Redesigning an antibody against a bacterial acetyltransferase

The target is a bacterial acetyltransferase: MNEIKKDKDKFYIGENSANPIAEITFISTDDNKLIVNHTYVSDSLRGQGIAMKLVEKVIEYARAENKKIVPACSYVDKVMTNKDEYKDILE

The starting antibody Fv, with heavy chain (HC) and light chain (LC) each numbered sequentially, is: VH: EVQLVESGGGLVKPGGSLRLSCAASGFDFAEFDMHWVRQAPGKGLEWVSSIFGYSQHKYYADSVKGRFTISRDNSGNSLFLQMNSLRVEDTAVYYCARNDDFVDEDHTDEDNYNWGQGTLVTVSS VL: QSVLTQTPSASGTPGQRVTISCSGSRSNEAFKFFYWFQQFPGAAPQLLIYRNDKLASGVPARFSGSKSDTSASLAISGLRSEDEAHYYCAAPDFIGSAIVFGGGTKVTVL

Predicted starting complex, target first:
């Protein structure tokens, strides 16, 4: 079961936060932004849509915390930028 | 095969301008962030500027802000660096670089930092 | 601002193990995944290690990378004369710059 867990600076899959087999990481800023700077999915999890599920967790978190997402890695930039469905939470 | 080829370097006097180009091939250029990294003679690597693929957000080192402008033409697979108000300390080999800080669902992360061979900029009176 | 500090030089004789360190000047939360690059005189840098400990394609297994909370290390086991080069660590940091490079380590084979 690939349960997505949260730590202070990430959502991840794995036994613990230090050694994830998948993760999306971010930096919270003083001005209510999440700088999403890294997305990683191990080869063993590829082809299961895990990267997008991790992005969805960050979106849920950003909306719950009233924060804006700054796409600061290529994957998040690719999937979120210039999409109407994310205009409410993109910086 | 990923290829990055820089051009536009040369000799210029302080206060002058140069425009560097990087021709990219072997990958979907618009999907990748692109970077300029320079190396002064006998010195280490110094990040200069970056630009995101789709959003085209731009970032600059403090030493070049206000003088350099990064841009890209995604349809022409080209990255550019406009360098104005050049100073002697801007003398360096300028490298075009691509990195992939995330593995797409459809391809591997292997060998995910590529460099061109560089173009020399000499600023001298 | 964010700085990566490397040992400036290292040396060894053929067959020895050489270790190079790289440490951040502030919290390791901004430096999550390290790269290592090898650069021969007159050439562009070449990727050795990505994501702290993964070997780039074609890199011999005698190269290895590791990370602890505040630092990264590159080790060269079975040192050879062709390993004489400059080695740079680097890591992404989107607070201030897109990537930070260490100052480089010159490895000399005696």
């Amino acid at each position: 079961m690939n349960e997505i867990k949260k730590d202070k600076d990430k959502f991840y899959i794995g036994e613990n936060s230090a050694n994830p087999i998948a993760e999306i990481t971010f930096i919270s800023t003083d001005d209510n932004k999440l700088i999403v700077n890294h997305t990683y999915v191990s080869d063993s999890l590829r082809g299961q849509g895990i990267a997008m599920k991790l992005v969805e967790k960050v979106i849920e978190y950003a909306r719950a915390e009233n924060k804006k997402i700054v796409p600061a890695c290529s994957y998040v930039d690719k999937v979120m930028t210039n999409k109407d469905e994310y205009k409410d939470i993109l910086e | 095969e990923v290829q990055l080829v820089e051009s536009g370097g040369g000799l210029v006097k302080p206060g002058g301008s140069l425009r560097l180009s990087c021709a990219a091939s072997g990958f979907d250029f618009a999907e990748f962030d692109m970077h300029w990294v320079r190396q002064a003679p006998g010195k280490g690597l110094e990040w200069v500027s970056s630009i995101f693929g789709y959003s085209q957000h731009k970032y600059y080192a403090d030493s070049v802000k206000g003088r350099f402008t990064i841009s890209r033409d995604n349809s022409g697979n080209s990255l550019f660096l406009q360098m104005n108000s050049l100073r002697v300390e801007d003398t360096a080999v300028y490298y075009c670089a691509r990195n992939d800080d995330f593995v797409d669902e459809d391809h591997t992360d292997e060998d995910n930092y590529n460099w061109g061979q560089g173009t020399l900029v000499t600023v001298s009176s | 601002q964010s700085v990566l500090t490397q040992t400036p030089s290292a040396s060894g004789t053929p067959g020895q193990r050489v270790t190079i360190s790289c440490s951040g000047s502030r919290s390791n939360e901004a430096f999550k995944f390290f790269y290592w690059f090898q650069q021969f005189p007159g050439a562009a840098p070449q990727l050795l290690i990505y994501r702290n400990d993964k070997l780039a394609s074609g890199v011999p297994a005698r190269f290895s990378g590791s990370k602890s909370d505040t630092s990264a290390s590159l080790a060269i086991s079975g040192l050879r004369s062709e390993d004489e080069a400059h080695y740079y660590c680097a890591a992404p940091d989107f607070i201030g710059s897109a990537i930070v490079f260490g100052g480089g380590t010159k490895v000399t084979v005696l």

Every structure and outcome here comes from computation, and none from measurement.

In the first trial, HC Phe102 in CDR-H3 rests against the target's Thr39 and Tyr75, LC Phe33 in CDR-L1 against its His38, and LC Arg51 in CDR-L2 against its Tyr40. What do glutamine in place of HC Phe102, isoleucine in place of LC Phe33 and leucine in place of LC Arg51 do to the strength of the complex?

Prediction: Nothing notable, so the starting design remains the current lead. The glutamine keeps only Thr39, the isoleucine still meets His38, and the leucine has no steady partner. The lost contacts seem dispensable here, though the swaps could offset one another.

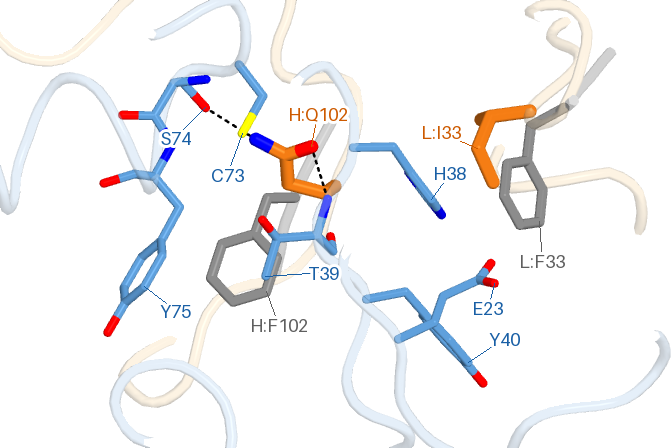
Glutamine at HC 102 and isoleucine at LC 33 near target His38, Thr39 and Tyr75, with old side chains gray, new ones orange and the target blue. Only one of the repeated predictions is pictured each time, with dashes for its possible hydrogen bonds; only those that persist from model to model count as bonds in the text.

HC Asp104 in CDR-H3 forms a salt bridge with Lys78 on a target helix. Could threonine in place of HC Asp104 give the binder a tighter hold?

Prediction: No, the hold stays similar, and the swap is dropped. Threonine gives up the bridge and leans on target Tyr75, while HC Asp33 no longer sits near the like-charged target Asp77. These changes may roughly cancel.

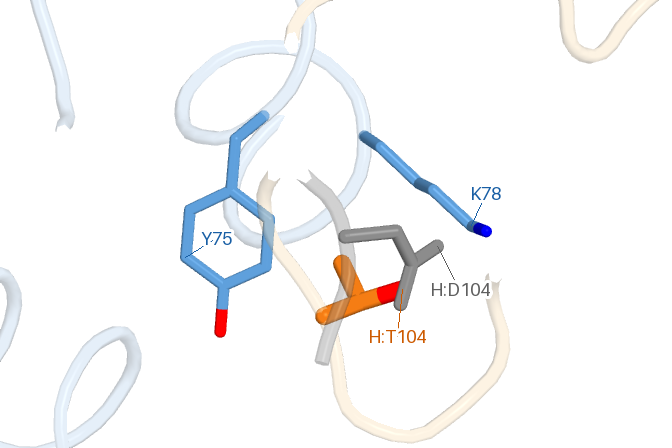
Threonine at HC 104 with target Tyr75 and Lys78.

LC Phe94 in CDR-L3 lies against Asn37 on a target strand. Is the variant with tyrosine in place of LC Phe94 an improvement over the current lead?

Prediction: Yes, an improvement, and it becomes the current lead. Tyrosine touches and hydrogen-bonds to both Asn37 and neighboring His38, using its backbone for Asn37. LC Lys32 also gains a salt bridge to target Glu23. A ring with a polar tip probably suits these polar strand residues.

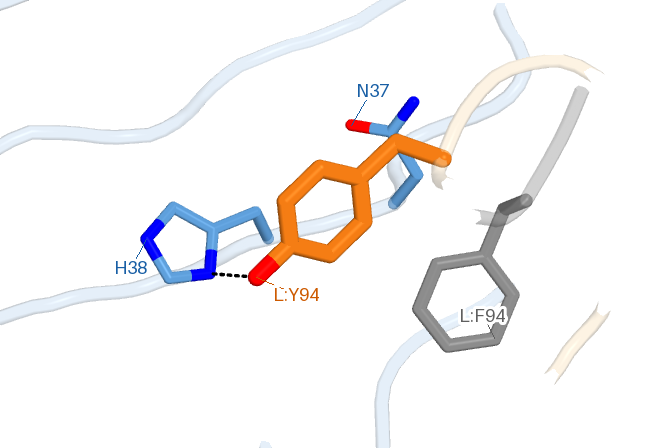
Tyrosine at LC 94 with target Asn37 and His38, the old binder overlaid on the new pose.

LC Ser97, also in CDR-L3, has no steady contact with the target. What does methionine in place of LC Ser97 do to the strength of the complex?

Prediction: Strengthens it greatly, and the swap is carried forward. Methionine has no steady partner either, but the pose shifts. HC Glu105 settles against target Gly49, and LC Arg51 against His38. LC Lys32 moves onto Ile27, leaving both Glu23 and the like-charged Lys10, while LC Phe33 loses Tyr40. The benefit may come from this reseating, since methionine's own contacts do not explain it.

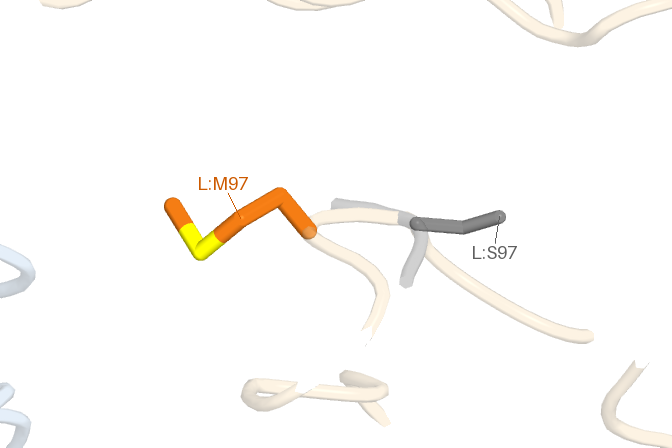
Methionine at LC 97, the old binder overlaid on the new pose, with no target residue near enough to draw.

HC Val103 in CDR-H3 hydrogen-bonds through its backbone to target Lys78. Could leucine in place of HC Val103 tighten the hold?

Prediction: No, a looser hold, so valine stays. Leucine lies against Thr39 and Val41 on a target strand, and the hydrogen bond is gone. Valine's compact, branched shape may set the loop's backbone more favorably.

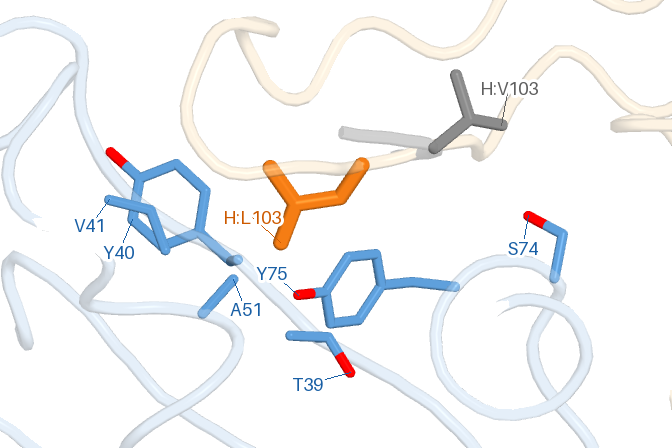
Leucine at HC 103 near target Thr39, Tyr40 and Val41.

HC Gly53 in CDR-H2 only grazes target Asp77. HC Phe102 now nestles among Thr39, Val41, Arg46, Ala51 and Tyr75, sharing a backbone hydrogen bond with the last, and LC Tyr94 covers Ile27, Ile35, Asn37 and Ala72. Do leucine in place of HC Gly53, valine in place of HC Phe102 and aspartate in place of LC Tyr94 improve on the current lead?

Prediction: No, a large step backward, and all are discarded. The variant cannot be placed on the target with confidence, so its contacts are unknown. Removing two well-packed rings and crowding a glycine site could each hurt, but the blame cannot be divided.

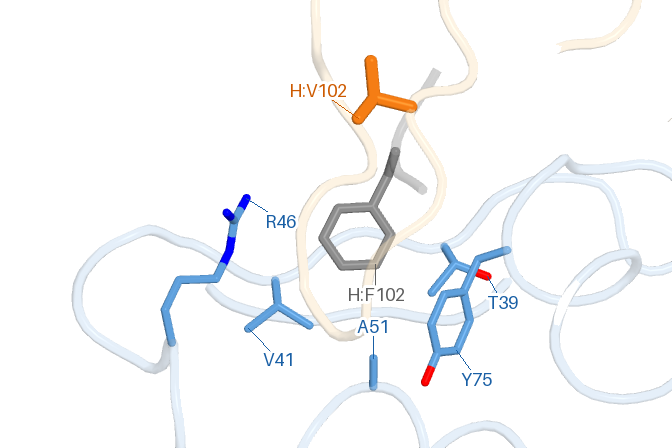
Valine at HC 102, overlaid on the earlier design's pose, with target Thr39, Val41, Arg46, Ala51 and Tyr75.

LC Tyr94 still spans the target's Ile27, Ile35, Asn37 and Ala72. What does glutamate in place of LC Tyr94, on its own, do to the strength of the complex?

Prediction: Weakens it greatly, so tyrosine stays. Glutamate merely brushes Ile27 and Asn37. LC Ile95 and LC Met97 pick up Ile35, but LC Lys32 loses Ile27, LC Arg51 loses His38, and HC Glu105 loses a hydrogen bond to Gly49. This largely nonpolar patch probably favors a ring over an acid, which would also fit the aspartate variant.

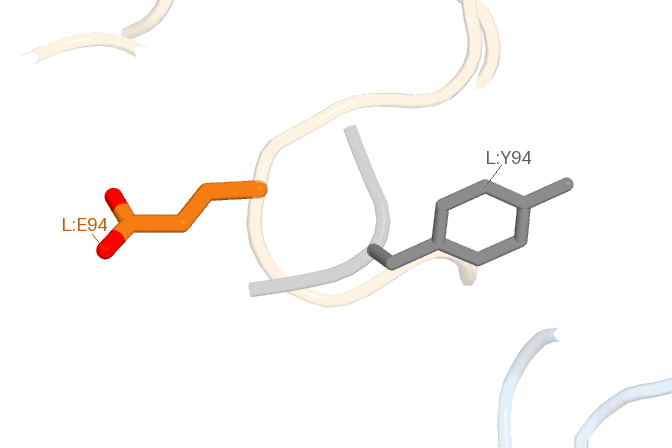
Glutamate at LC 94, the old binder overlaid on the new pose, with no target residue near enough to draw.

In CDR-H1, HC Glu31 forms a salt bridge with target Lys78, and HC Asp33 sits near the like-charged Asp77. HC Phe52 in CDR-H2 rests on Ala72 and Asp77. Could aspartate in place of HC Glu31, valine in place of HC Asp33 and tyrosine in place of HC Phe52 tighten the hold?

Prediction: Yes, a tighter hold, and all three join the current lead. Aspartate keeps the bridge and also presses against Lys78, valine's backbone hydrogen-bonds to Ser74, and tyrosine keeps the old ring's partners. LC Met97 gains Ala72, while HC Ser55 loses Thr81 and HC Glu105 no longer rests on Gly49. Relief of repulsion near Asp77 is a plausible reason, though no swap is isolated.

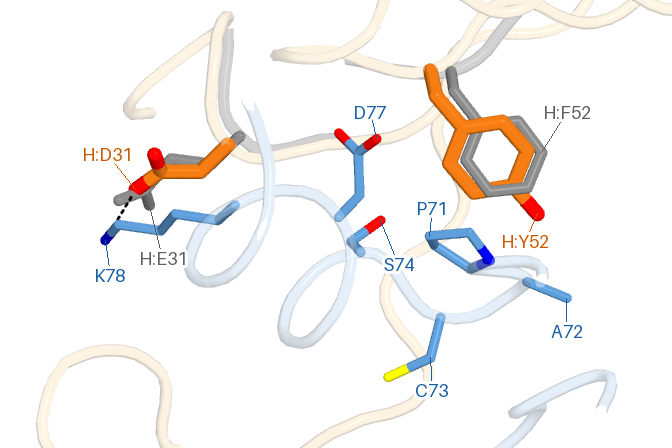
Tyrosine at HC 52 and aspartate at HC 31 near target Ala72, Asp77 and Lys78.

HC Asp31 now pairs with target Lys78. In CDR-H2, HC Ser55 hydrogen-bonds to Asp77 through backbone and side chain, and HC Tyr59 has no steady partner. Are leucine in place of HC Asp31, threonine in place of HC Ser55 and phenylalanine in place of HC Tyr59 an improvement?

Prediction: No, a step backward, and none is kept. Leucine touches Lys78 without a salt bridge. Threonine keeps the hydrogen bonds and adds Pro71 and Leu90, and phenylalanine reaches Ala72. The pose shifts, bringing HC His57 to Val70 and Glu91 but pulling LC Lys32 off Ile27 and LC Arg51 off His38. The lost bridge or the shift may outweigh the new contacts.

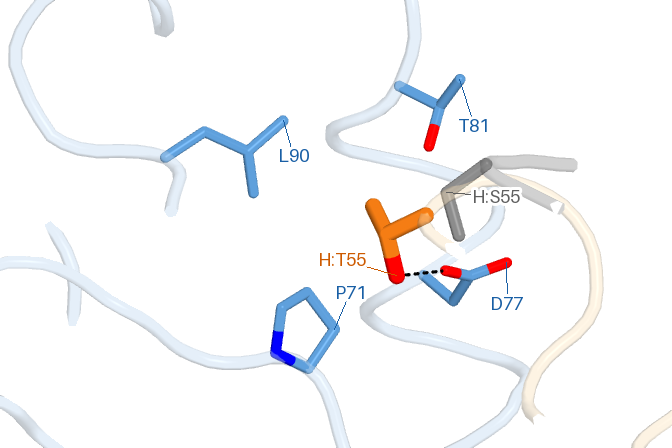
Threonine at HC 55 with target Pro71, Asp77, Thr81 and Leu90.

HC Asp31 and HC Ser55 still engage target Lys78 and Asp77, and LC Phe33 lies on His38. What do glutamate in place of HC Asp31, arginine in place of HC Ser55 and threonine in place of LC Phe33 do to the strength of the complex?

Prediction: They weaken it, and the current lead stands. Glutamate preserves the salt bridge. Arginine stretches across Pro71, Thr81 and Leu90 to the backbone of Glu91, but only its own backbone hydrogen-bonds to Asp77. Threonine loses His38, although LC Arg51 gains a hydrogen bond there. Losing serine's hydroxyl or the light-chain ring could be responsible.

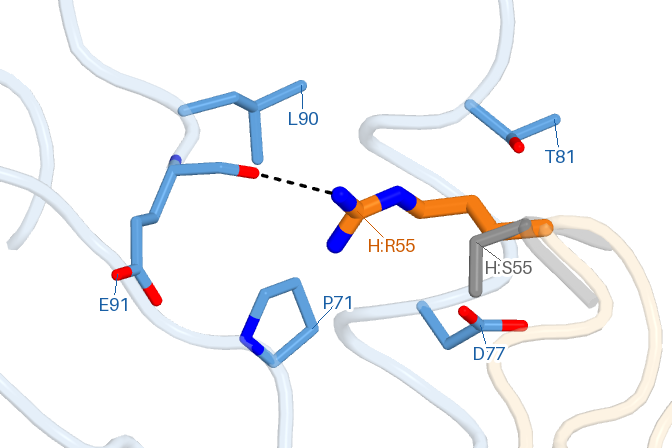
Arginine at HC 55 with target Pro71, Asp77, Thr81, Leu90 and Glu91.

HC Gly53 makes only glancing contact with target Asp77. Could lysine in place of HC Gly53 tighten the hold?

Prediction: No, a far looser hold, so glycine stays. Lysine's backbone hydrogen-bonds to Asp77, but its charge lands near the target's positive Lys78, and HC Ser55 loses its backbone bond to Asp77. The loop may need glycine's small size or flexibility, which would fit the leucine variant too, with repulsion an added cost here.

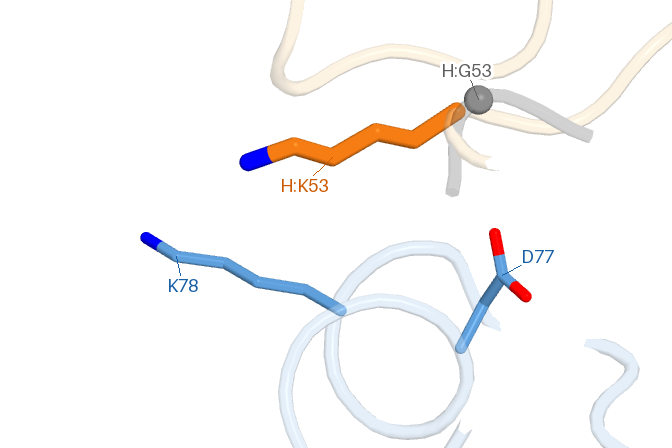
Lysine at HC 53 with target Asp77 and Lys78.

HC Tyr54 in CDR-H2 covers target Asp77, Lys78 and Thr81, with a backbone hydrogen bond to Asp77. LC Arg51 touches His38, and LC Met97 now rests on Val70 and Ala72. Do phenylalanine in place of HC Tyr54, proline in place of LC Arg51 and phenylalanine in place of LC Met97 improve on the current lead?

Prediction: No, a step backward, and none is retained. HC Phe54 reproduces tyrosine's contacts, the proline loses His38, and LC Phe97 trades Ala72 for Ile35. HC Glu105 settles back onto Gly49. The light-chain swaps look the likelier cause because their contacts change, but neither is tested alone.

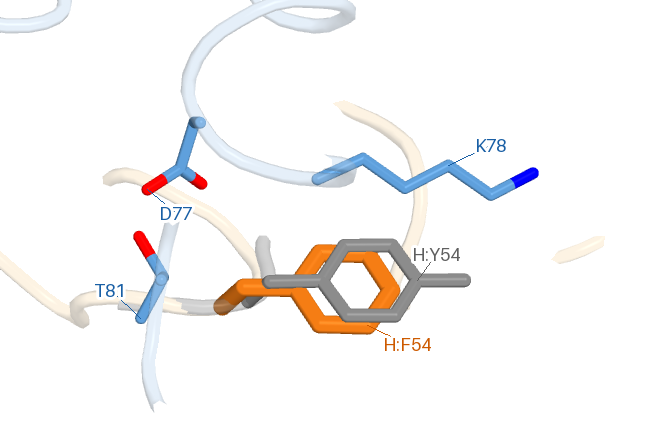
Phenylalanine at HC 54 with target Asp77, Lys78 and Thr81.

In CDR-H3, the backbone of HC Asp101 hydrogen-bonds to target His38, while HC Glu110 has no steady partner. LC Ile95 in CDR-L3 skims Ile27, Thr29 and Ile35. What do glutamate in place of HC Asp101, valine in place of HC Glu110 and valine in place of LC Ile95 do to the strength of the complex?

Prediction: Nothing notable, so the current lead is unchanged. Glutamate loses the bond and grazes Ser74, HC Val110 finds no steady partner, and LC Val95 only brushes Ile35. HC Val103 also slips off Tyr40. These lost contacts may contribute little.

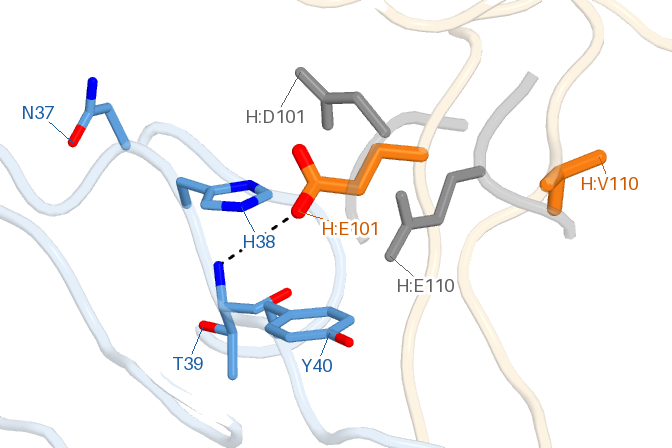
Glutamate at HC 101 and valine at HC 110, with target Asn37, His38, Thr39 and Tyr40.

HC Thr108 in CDR-H3 just reaches Arg46 on a target loop. Could aspartate in place of HC Thr108 tighten the hold?

Prediction: No, the hold stays similar, and threonine is kept. Aspartate does form a salt bridge with Arg46, but the pairing may only repay the cost of drawing both charges away from water.

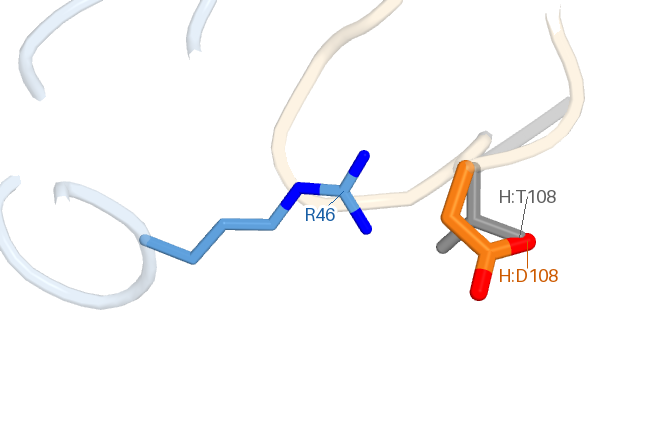
Aspartate at HC 108 with target Arg46.

HC Asn99 in CDR-H3 lightly touches target Ser74. Is arginine in place of HC Asn99 an improvement over the current lead?

Prediction: No, it is on par, and the swap is set aside. Arginine only skims Ala72. HC Tyr52 gains a hydrogen bond to the backbone of Ala72 and HC Asp101 gains bonds to Ser74, but these may simply replace bonds to water.

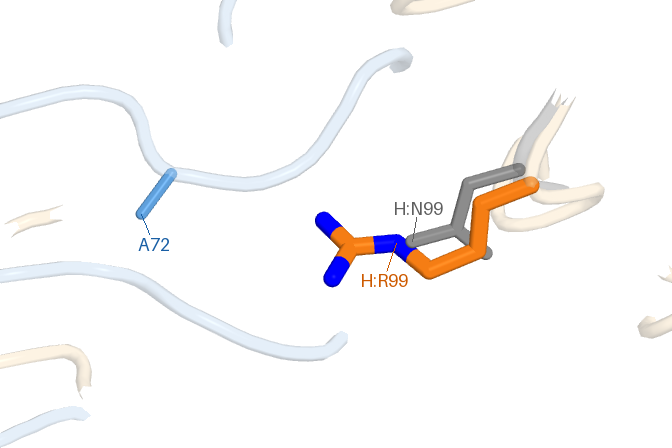
Arginine at HC 99 with target Ala72.

HC Ser55 holds target Asp77 with both backbone and side-chain hydrogen bonds. What does proline in place of HC Ser55 do to the strength of the complex?

Prediction: Weakens it, so serine stays. Proline has no steady target contact, and a new bond from HC His57 to Asp77 apparently fails to compensate. Proline lacks both a hydroxyl and a backbone NH to donate. Since the threonine variant kept these bonds and still fell behind, size or its companion swaps probably matter too.

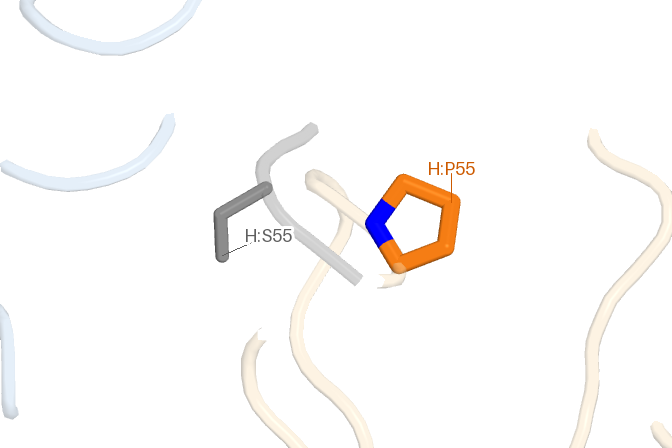
Proline at HC 55, the old binder overlaid on the new pose, with no target residue near enough to draw.

The best design overall carries HC Asp31, HC Val33, HC Tyr52, LC Tyr94 and LC Met97. It is predicted to bind far better than the start, with a confidently modelled interface.

Its sequence is: VH: EVQLVESGGGLVKPGGSLRLSCAASGFDFADFVMHWVRQAPGKGLEWVSSIYGYSQHKYYADSVKGRFTISRDNSGNSLFLQMNSLRVEDTAVYYCARNDDFVDEDHTDEDNYNWGQGTLVTVSS VL: QSVLTQTPSASGTPGQRVTISCSGSRSNEAFKFFYWFQQFPGAAPQLLIYRNDKLASGVPARFSGSKSDTSASLAISGLRSEDEAHYYCAAPDYIGMAIVFGGGTKVTVL

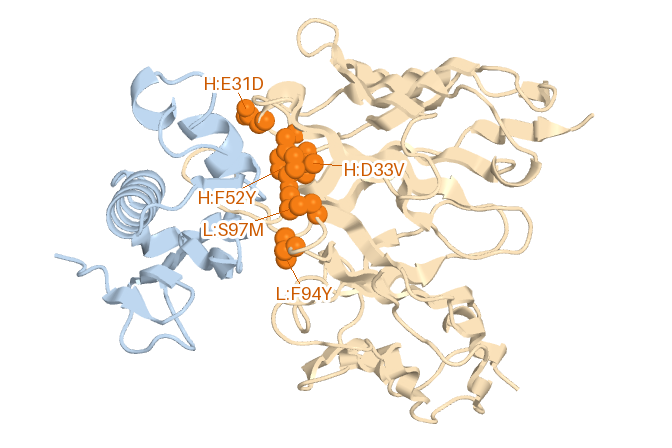
The whole final complex, with the target pale blue, the binder pale orange and side chains that differ from the start as orange spheres.

The predictions favor a binder that grips both the target's strands and its helix from Ser74 to Lys78. On the strand side, they favor tyrosine at LC 94 over Ile27, Asn37 and Ala72, and methionine at LC 97, which ends up against Val70 and Ala72. Between the two regions, compact HC Val103 pairs its backbone with that of Thr39, while HC Phe102 lies on Ser74 and Tyr75.

At the helix, they favor an acid at HC 31 for Lys78, a neutral residue at HC 33, rings at HC 52 and 54, glycine at HC 53 and serine at HC 55 for Asp77. Support for the choices at HC 31, 33, 52 and 54 comes only from grouped swaps and modelled contacts.

The predictions argue against an acid at LC 94, bulk or positive charge at HC 53, proline at HC 55 and leucine at HC 103. Extra salt bridges and hydrogen bonds from CDR-H3 bring no clear predicted gain, so a new contact is best judged by how the whole interface responds.